# An antibody Fv against an EGF-like domain-containing protein

The target was an EGF-like domain-containing protein from Paralvinella palmiformis, possibly just one domain of it. All structures and outcomes were computed, and none was measured experimentally.

Target: MKRCQQYCSIWEVKVGACGANVLCYNGATCIDTGNGWHTCSCPYGYTGARCGIAERVNFARHPKTTCIASSRISDDYRCEKTLDGSLQTSWVCNMRTVGQWLKVQFSGYIGVDEMKLWDRCHLRDQAKTAKLEFSDNSSFTVYGTCTGIQQSIICGYPISGIDFQPKPMPITEWIKLTVLQICGSDPNGNFGLHEVEIFGHFISK

Starting design: VH: EVQLEESGPELVKPGASVKISCKASGYTFKYNLFNWLRQKPGQGLEWIGWVIERYTGYNEKFKDKATLTADTSSSIVYMHLSSLTSDDNAVYFCTRHGTEIPGFYWGEGTLLTVSS VL: DILMTQTPLSLPVSLGDQASISCRSSQSLKDDYDDTLLEWYLQKPGQSPTLLIYKVSDRASGVPDRFSGSGSGTDFTLKISRVEAEDLGVYYCFQAKKPPLTFGAGTKLEVK

Backbone model:
């Protein structure tokens, strides 16, 4: 900070709060608070004063997370409906067949410590077993509860799900879910999910 | 058997906030959808919103009044009501929607009285 | 929003009479699985409501056979074949199809 005579401009003082000497990490935005101080606006998945700390978040909700799927019954039931944070929307396949799949792609490497797959309400639309594959070549078989009790108050709100904590923790750029067995015996259902939750943190590679 | 134990009656001043709790037992808390409803004196029933784990949904009428949370480790759901006025005088029910049998299972209700 | 309209709002009866309560929804309550998400509740004085009927016509556990529900689409009826003293109170219809979840205004069943 420089002191000036009474006729000096005060150019340099607090305007430099987002100047060259201030570092916000991981692509964070520097914000001048207007009093000679700054804050770093952290992108999703980072925290700390300069956004240098990988935070445990739900990567399904990351703005750059994308998906593709084997099929969809319509655009209202596209795979992005599993990433939108709403239990009132769902991805629904266009047929009830073993081998339907969903692939979720991340913007970087993440360590995945927990997953949750939120079922649709009817047995005919749920997976009994599924395979989870990761880009580090790890894979796991996961098991649904096949609890197809339709809640009369809210059809579309899941009453069951698959909770899974992969061990050892995969480090991955993508996850692929493939249906191996379908719940129930009704041949007219369509496999789907309301939401996918993928908890973990960014990994530096 | 499902049991829902609501916190006791509340008497508060206008402008205050209150946090009403509902402890659930008898079922696995994790996959149970909980609702909050209210009934003003001599009137019918209004749905406020629902909570299941980290997910909530609100009646638009109450989105700026109520905040619903759940503590899975303690099997307690909460409703925080803010900026209370006499219009908020009511019995507030926590309910659980059944995982095996449809329909609401109701707590005994929490009487809220906002008086000057 | 789905509006639920009950008639009558007050229904005086003699014990042993049949009672009939009507409920109309402003939209179909049928979901993608062909279930109709209409429920009936009874609230006795000083008590919480209790479930009588779900999915239009399915009786909840412990509900006597004298209670029956019927209807389709947007028009629903609750019938009590022989009203008993324990049946007195306020009856509510309720839709579980679409938020905001909504109740009818209620029908007070009371002795003449």

H: and L: mark the binder's heavy and light chains, each numbered sequentially, and unprefixed residues are the target's.

In the starting model, CDR-H1 and CDR-H2 lay across strands carrying K116, W118, D163 and E197. CDR-H3 and CDR-L3 gathered around I153 in a neighbouring loop, while L:Y33 reached the loop from R120 to D125.

## CDR-H2 and the loop around I153

The first design carried H:E53Y, replacing a glutamate that formed a salt bridge with K116 and rested against W118. Predicted binding went down, and the start remained the best design so far. No reliable pose emerged, but tyrosine probably could not make up for the lost charge pair.

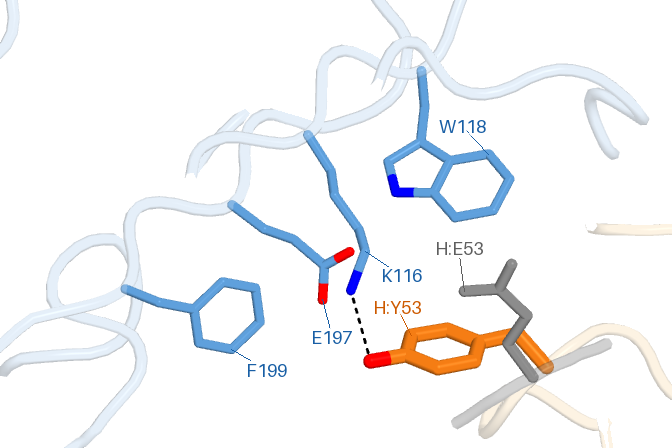
H:E53Y near K116, W118 and E197, with the old side chain gray, the new one orange and target residues blue. These views use one predicted model apiece and draw its polar contacts as dashes; the discussion ignores those that don't recur across predictions.

In H:L33V + H:T99N + H:E100I, the old leucine had grazed Q151 and I154, the threonine had grazed I149, and the glutamate had no lasting partner. The modelled complex was about as stable as before, and the swaps were not kept. V33, N99 and I100 of the heavy chain only brushed the loop between I149 and I159, apparently trading one set of marginal contacts for another.

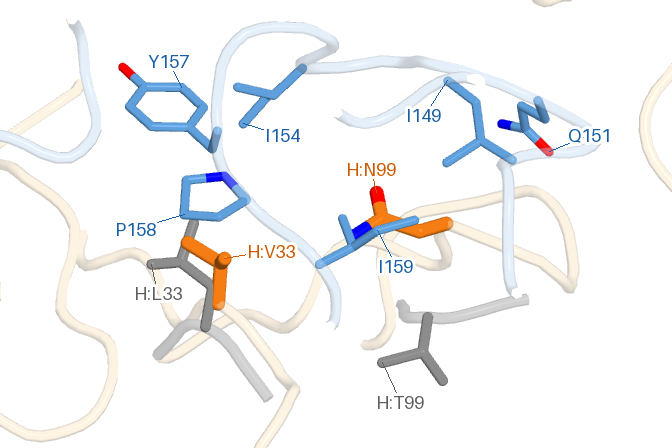
H:T99N and H:L33V with I149, Q151, I154 and P158.

L:F94V shortened a CDR-L3 side chain that lay against I153. Predicted affinity improved, making this the best design so far. The valine made no steady target contact, so contacts do not explain the gain, though removing the ring may have eased crowding.

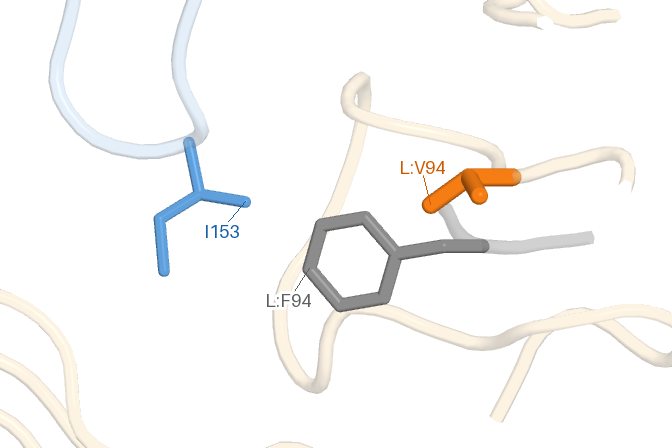
L:F94V beside I153.

## The heavy-chain loops at W118 and Y157

Next came H:Y55F + H:H97N + H:G98Y. The tyrosine had packed against L87, W118 and E197, hydrogen-bonding to the last. The histidine had met Q151, S152 and Y157, and the glycine had skimmed Y157. The predicted interaction grew stronger, and all three swaps were carried forward.

H:F55 lost the hydrogen bond but added G85 and E195 to its packing. H:N97 kept only Y157, H:Y98 brushed P158, and L:A96 gained a backbone hydrogen bond to S152. Broader ring packing may have helped, but no swap could be credited alone.

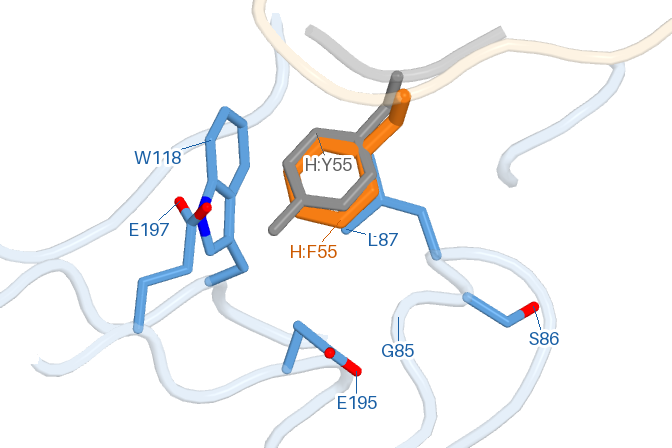
H:Y55F among G85, L87, W118, E195 and E197.

H:E53N removed the glutamate that still paired with K116 and touched W118, now also close to the like-charged E197. Computed binding fell sharply, so the swap was dropped. The pose was uncertain. With both an aromatic and a small polar replacement faring worse, the negative charge seemed to matter despite E197.

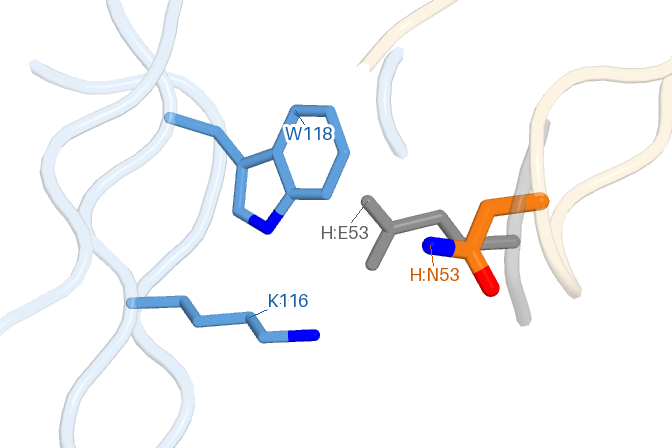
H:E53N beside K116 and W118.

## The central loop and its flanks

H:N35A + H:N97G + L:L101A trimmed an asparagine with no steady contact, another that leaned on Y157, and a leucine that packed against I153. The predicted complex was much less stable, and the design was set aside. The binder shifted. H:A35 and H:F104 now met I153 and L:E39 bonded to S152, but H:G97 and L:A101 only skimmed the loop. L:P99 lost I153 and L:A96 lost its bond to S152, suggesting that the smaller side chains no longer held this loop in place.

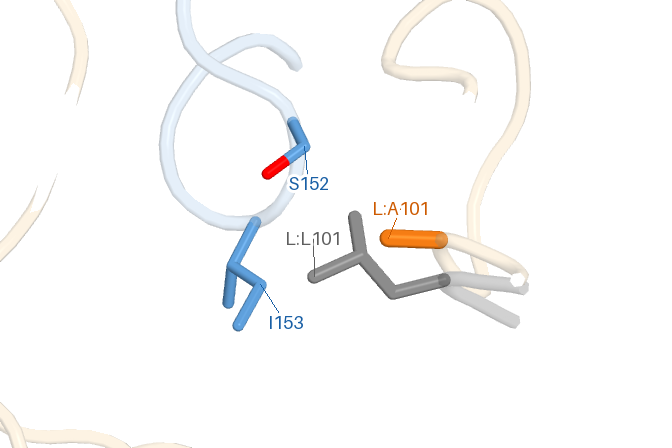
L:L101A near S152 and I153, with the old binder laid onto the new pose.

H:W50I + H:F55L + L:Y33N replaced three aromatics: the tryptophan on I154, the phenylalanine on the L87 and W118 patch, and the tyrosine against H122, R124 and Q150. Predicted affinity fell far below the best design so far. No dependable pose was found. Losing three broad packing surfaces was a plausible cause, though their shares could not be separated.

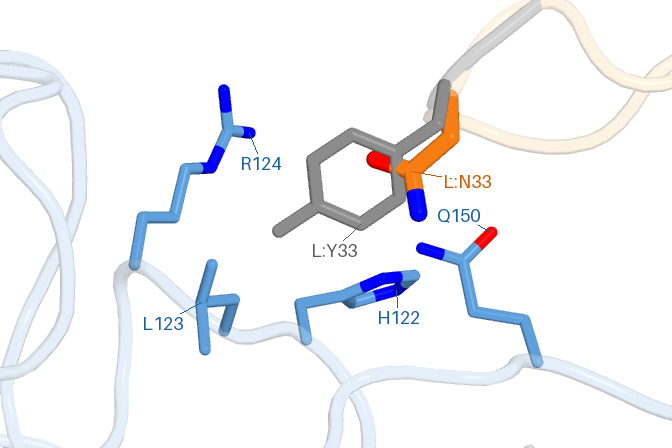
L:Y33N near H122, R124 and Q150, with the variant laid onto the earlier design's pose.

In H:I52L + H:F55R + L:A96S, the isoleucine and phenylalanine had both covered W118, and the alanine's backbone had bonded to S152. The modelled interaction was far weaker, and nothing was kept. The binder could not be placed with confidence. Arginine might have paired with E195 or E197, but perhaps suited the nonpolar L87 and W118 poorly, and the other swaps may also have contributed.

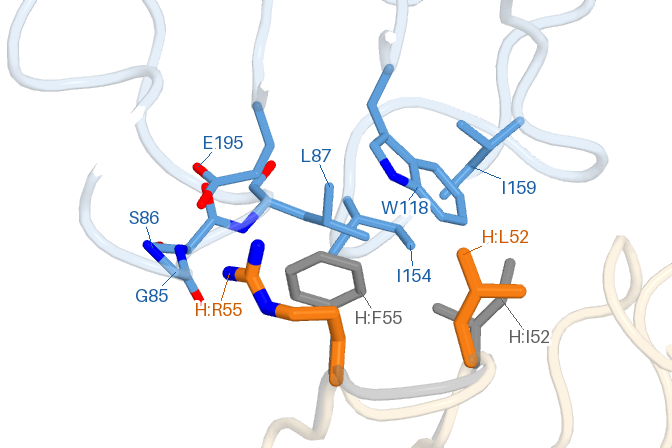
H:F55R and H:I52L near L87, W118, I159 and E195, with the variant laid onto the earlier design's pose.

H:F104Y added a hydroxyl to a CDR-H3 ring that had only grazed Y157. Predicted binding went down, and phenylalanine stayed. The tyrosine packed and hydrogen-bonded with Q151, and L:L37 reached Q150. However, H:Y31 lost I159 and L:A96 lost its bond to S152, so the new contacts seemed to cost more than they returned.

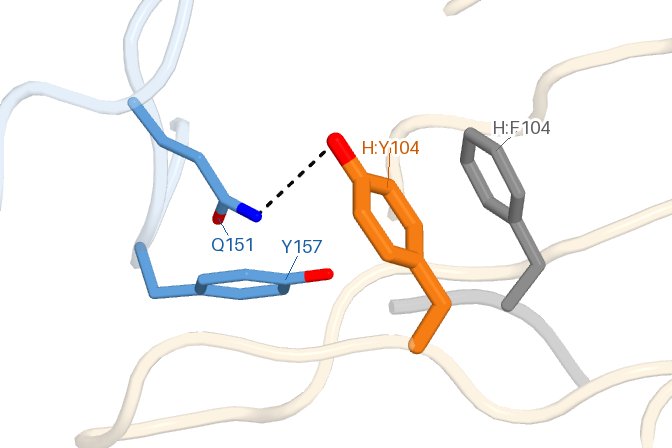
H:F104Y with Q151 and Y157.

## CDR-H1, CDR-H3 and CDR-L1

H:Y31F + H:N97T + H:I101R changed a tyrosine lying on W118 and I159 to G161, an asparagine resting on Y157, and an isoleucine grazing it. The computed complex was about as stable as before, leaving the best design so far unchanged. H:F31 kept all its packing except S160, H:T97 had no steady partner, and H:R101 brushed I149. H:K30 lost its salt bridge to D163. Those lost contacts were apparently minor or were offset.

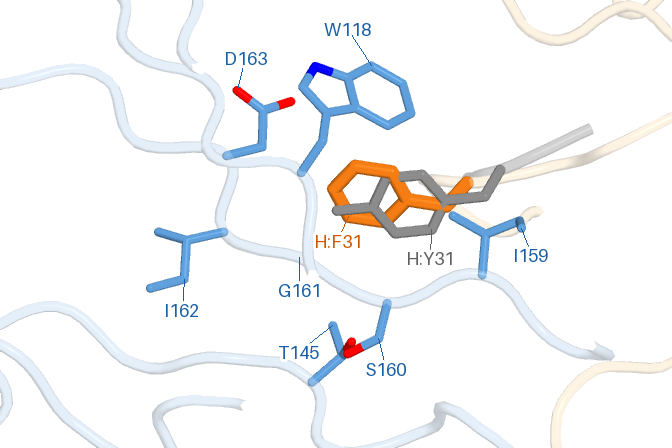
H:Y31F near W118, I159, G161 and D163.

H:F29Y + H:F104Y + L:Y33R altered two phenylalanines in slight contact with I159 and Y157, respectively, and the tyrosine on H122, R124 and Q150. Predicted affinity was greatly diminished, and the swaps were discarded. In a shifted pose, H:Y29 lost contact and H:Y104 met S152 and I153. L:R33 paired with D125 but sat near the positive R120 and R124, while L:D35 paired with R124. Repulsion may have added to the cost of H:F104Y, which again came with lost contacts at I159 and S152.

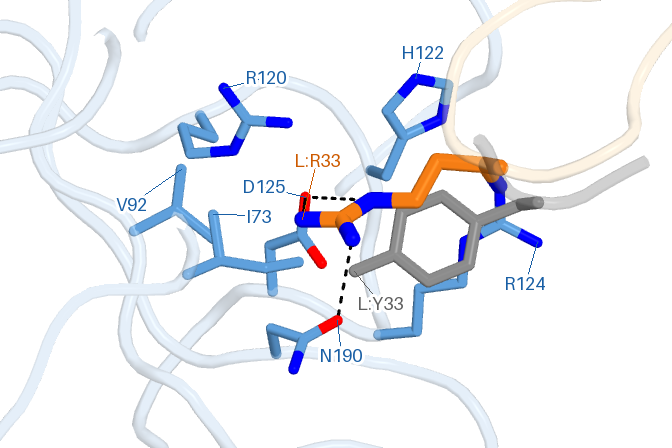
L:Y33R among R120, H122, R124 and D125, with the old binder laid onto the new pose.

H:N97H + H:G103Q + L:Y33T restored histidine beside Y157, enlarged a glycine that skimmed Q151, and replaced the ring on H122, R124 and Q150. The predicted interaction was much weaker, so none was adopted. No trustworthy pose resulted. Histidine had been accommodated earlier, which cast more suspicion on the lost ring or on crowding at H:Q103.

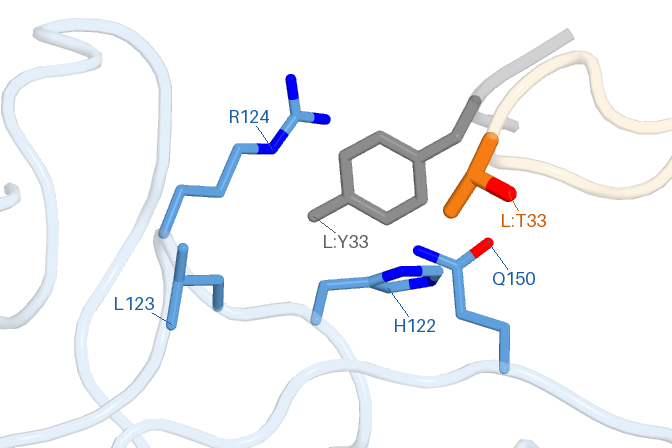
L:Y33T near H122, R124 and Q150, with the variant laid onto the earlier design's pose.

## The strand face and the R124 loop

H:K30L + H:F55Y + L:L101I replaced the lysine paired with D163, the phenylalanine over L87 and W118, and the leucine on I153. Modelled binding went down, and the design was not kept. H:Y55 regained its hydrogen bond to E197 but lost E195. Neither H:L30 nor L:I101 held a steady contact, and L:A96 lost its bond to S152. The D163 pair had vanished before without a net penalty, so the looser hold on S152 and I153 was a likelier cause.

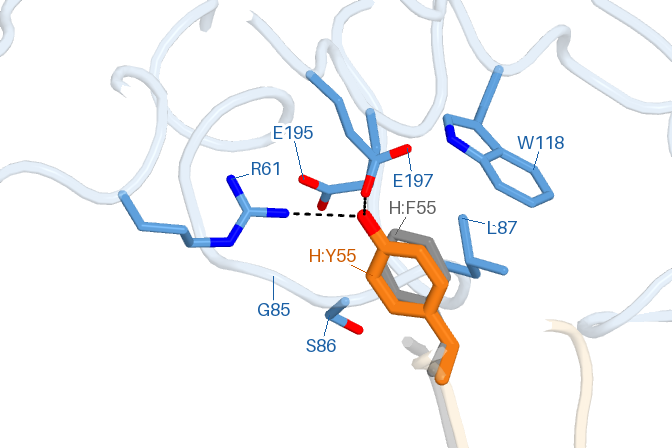
H:F55Y with L87, W118, E195 and E197.

H:Y31R + H:N32H + H:L33V reworked CDR-H1. The tyrosine had covered W118 and I159 to G161, the asparagine had no steady partner, and the leucine had packed against I154 and Y157. The predicted complex was more stable, and this became the best design so far.

H:R31 took over the D163 salt bridge from H:K30 and hydrogen-bonded to the backbones of L117, I159, S160 and I162. Although close to the positive K116, it also packed against W118, P158 and G161. H:H32 met P158, and H:V33 met I154 and I159. Arginine's reach and multiple hydrogen-bond donors plausibly suited this site, though it was never tested alone.

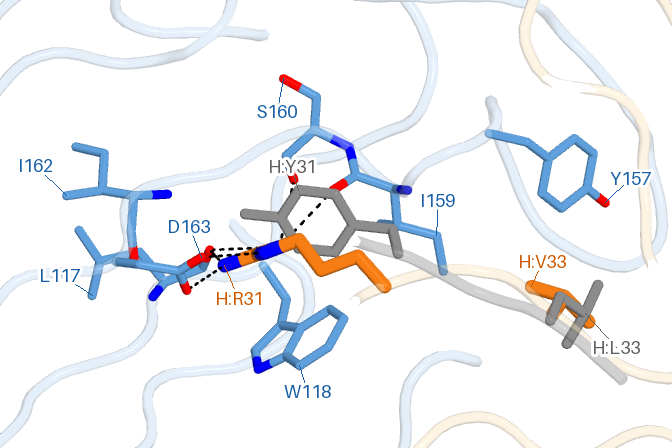
H:Y31R and H:L33V near L117, W118, I159, I162 and D163.

In H:V33F + H:R54K + L:Y33V, the valine had touched I154 and I159, and the arginine had paired with E197 and packed against F199. The tyrosine had covered H122, R124 and Q150 and bonded to D125. Predicted affinity diminished, and the swaps were dropped. H:F33 met I154, Y157 and P158, but H:K54 held no steady contact and L:V33 kept only H122. H:R31 lost its hydrogen bonds to I159. These losses probably outweighed the new packing and a bond from L:D32 to H122.

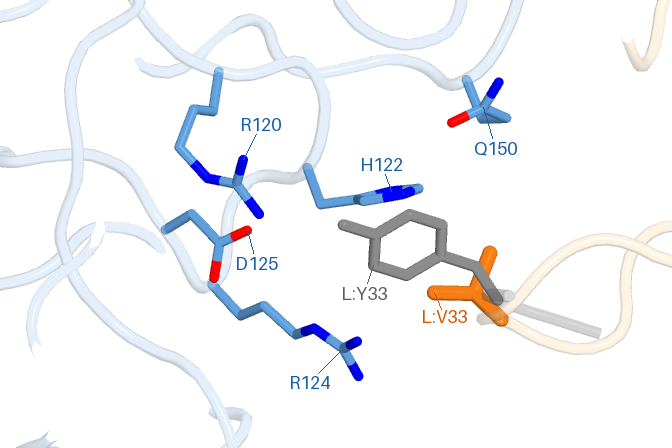
L:Y33V with R120, H122, R124, D125 and Q150.

## The whole interface

The best design overall combined L:F94V, H:Y55F + H:H97N + H:G98Y and H:Y31R + H:N32H + H:L33V. It was predicted to bind far better than the start, with moderate confidence in the modelled interface.

Final design: VH: EVQLEESGPELVKPGASVKISCKASGYTFKRHVFNWLRQKPGQGLEWIGWVIERFTGYNEKFKDKATLTADTSSSIVYMHLSSLTSDDNAVYFCTRNYTEIPGFYWGEGTLLTVSS VL: DILMTQTPLSLPVSLGDQASISCRSSQSLKDDYDDTLLEWYLQKPGQSPTLLIYKVSDRASGVPDRFSGSGSGTDFTLKISRVEAEDLGVYYCVQAKKPPLTFGAGTKLEVK

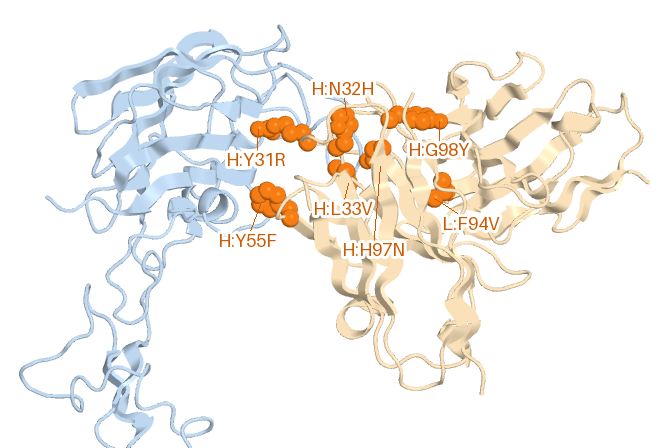
The final complex, with the target pale blue, the binder pale orange and side chains that differ from the start as orange spheres.

On the strand face, the predictions favored nonpolar cover for W118 from H:I52 and H:F55, flanked by matched charges: H:E53 for K116, H:R54 for E197, and H:R31 for D163 and the nearby backbone. Around I153 and I154 they favored H:W50, L:P99 and L:L101, with small valines at H:33 and L:94. The H122 to D125 loop appeared to prefer L:Y33, although that residue was only ever changed alongside others.

The clearest single swaps to avoid were neutralizing H:E53 and adding a hydroxyl to H:F104. Designs that stripped several aromatic rings or trimmed the side chains around the I153 loop also had weaker predicted binding, and a new hydrogen bond or salt bridge did not rescue designs that disturbed existing contacts.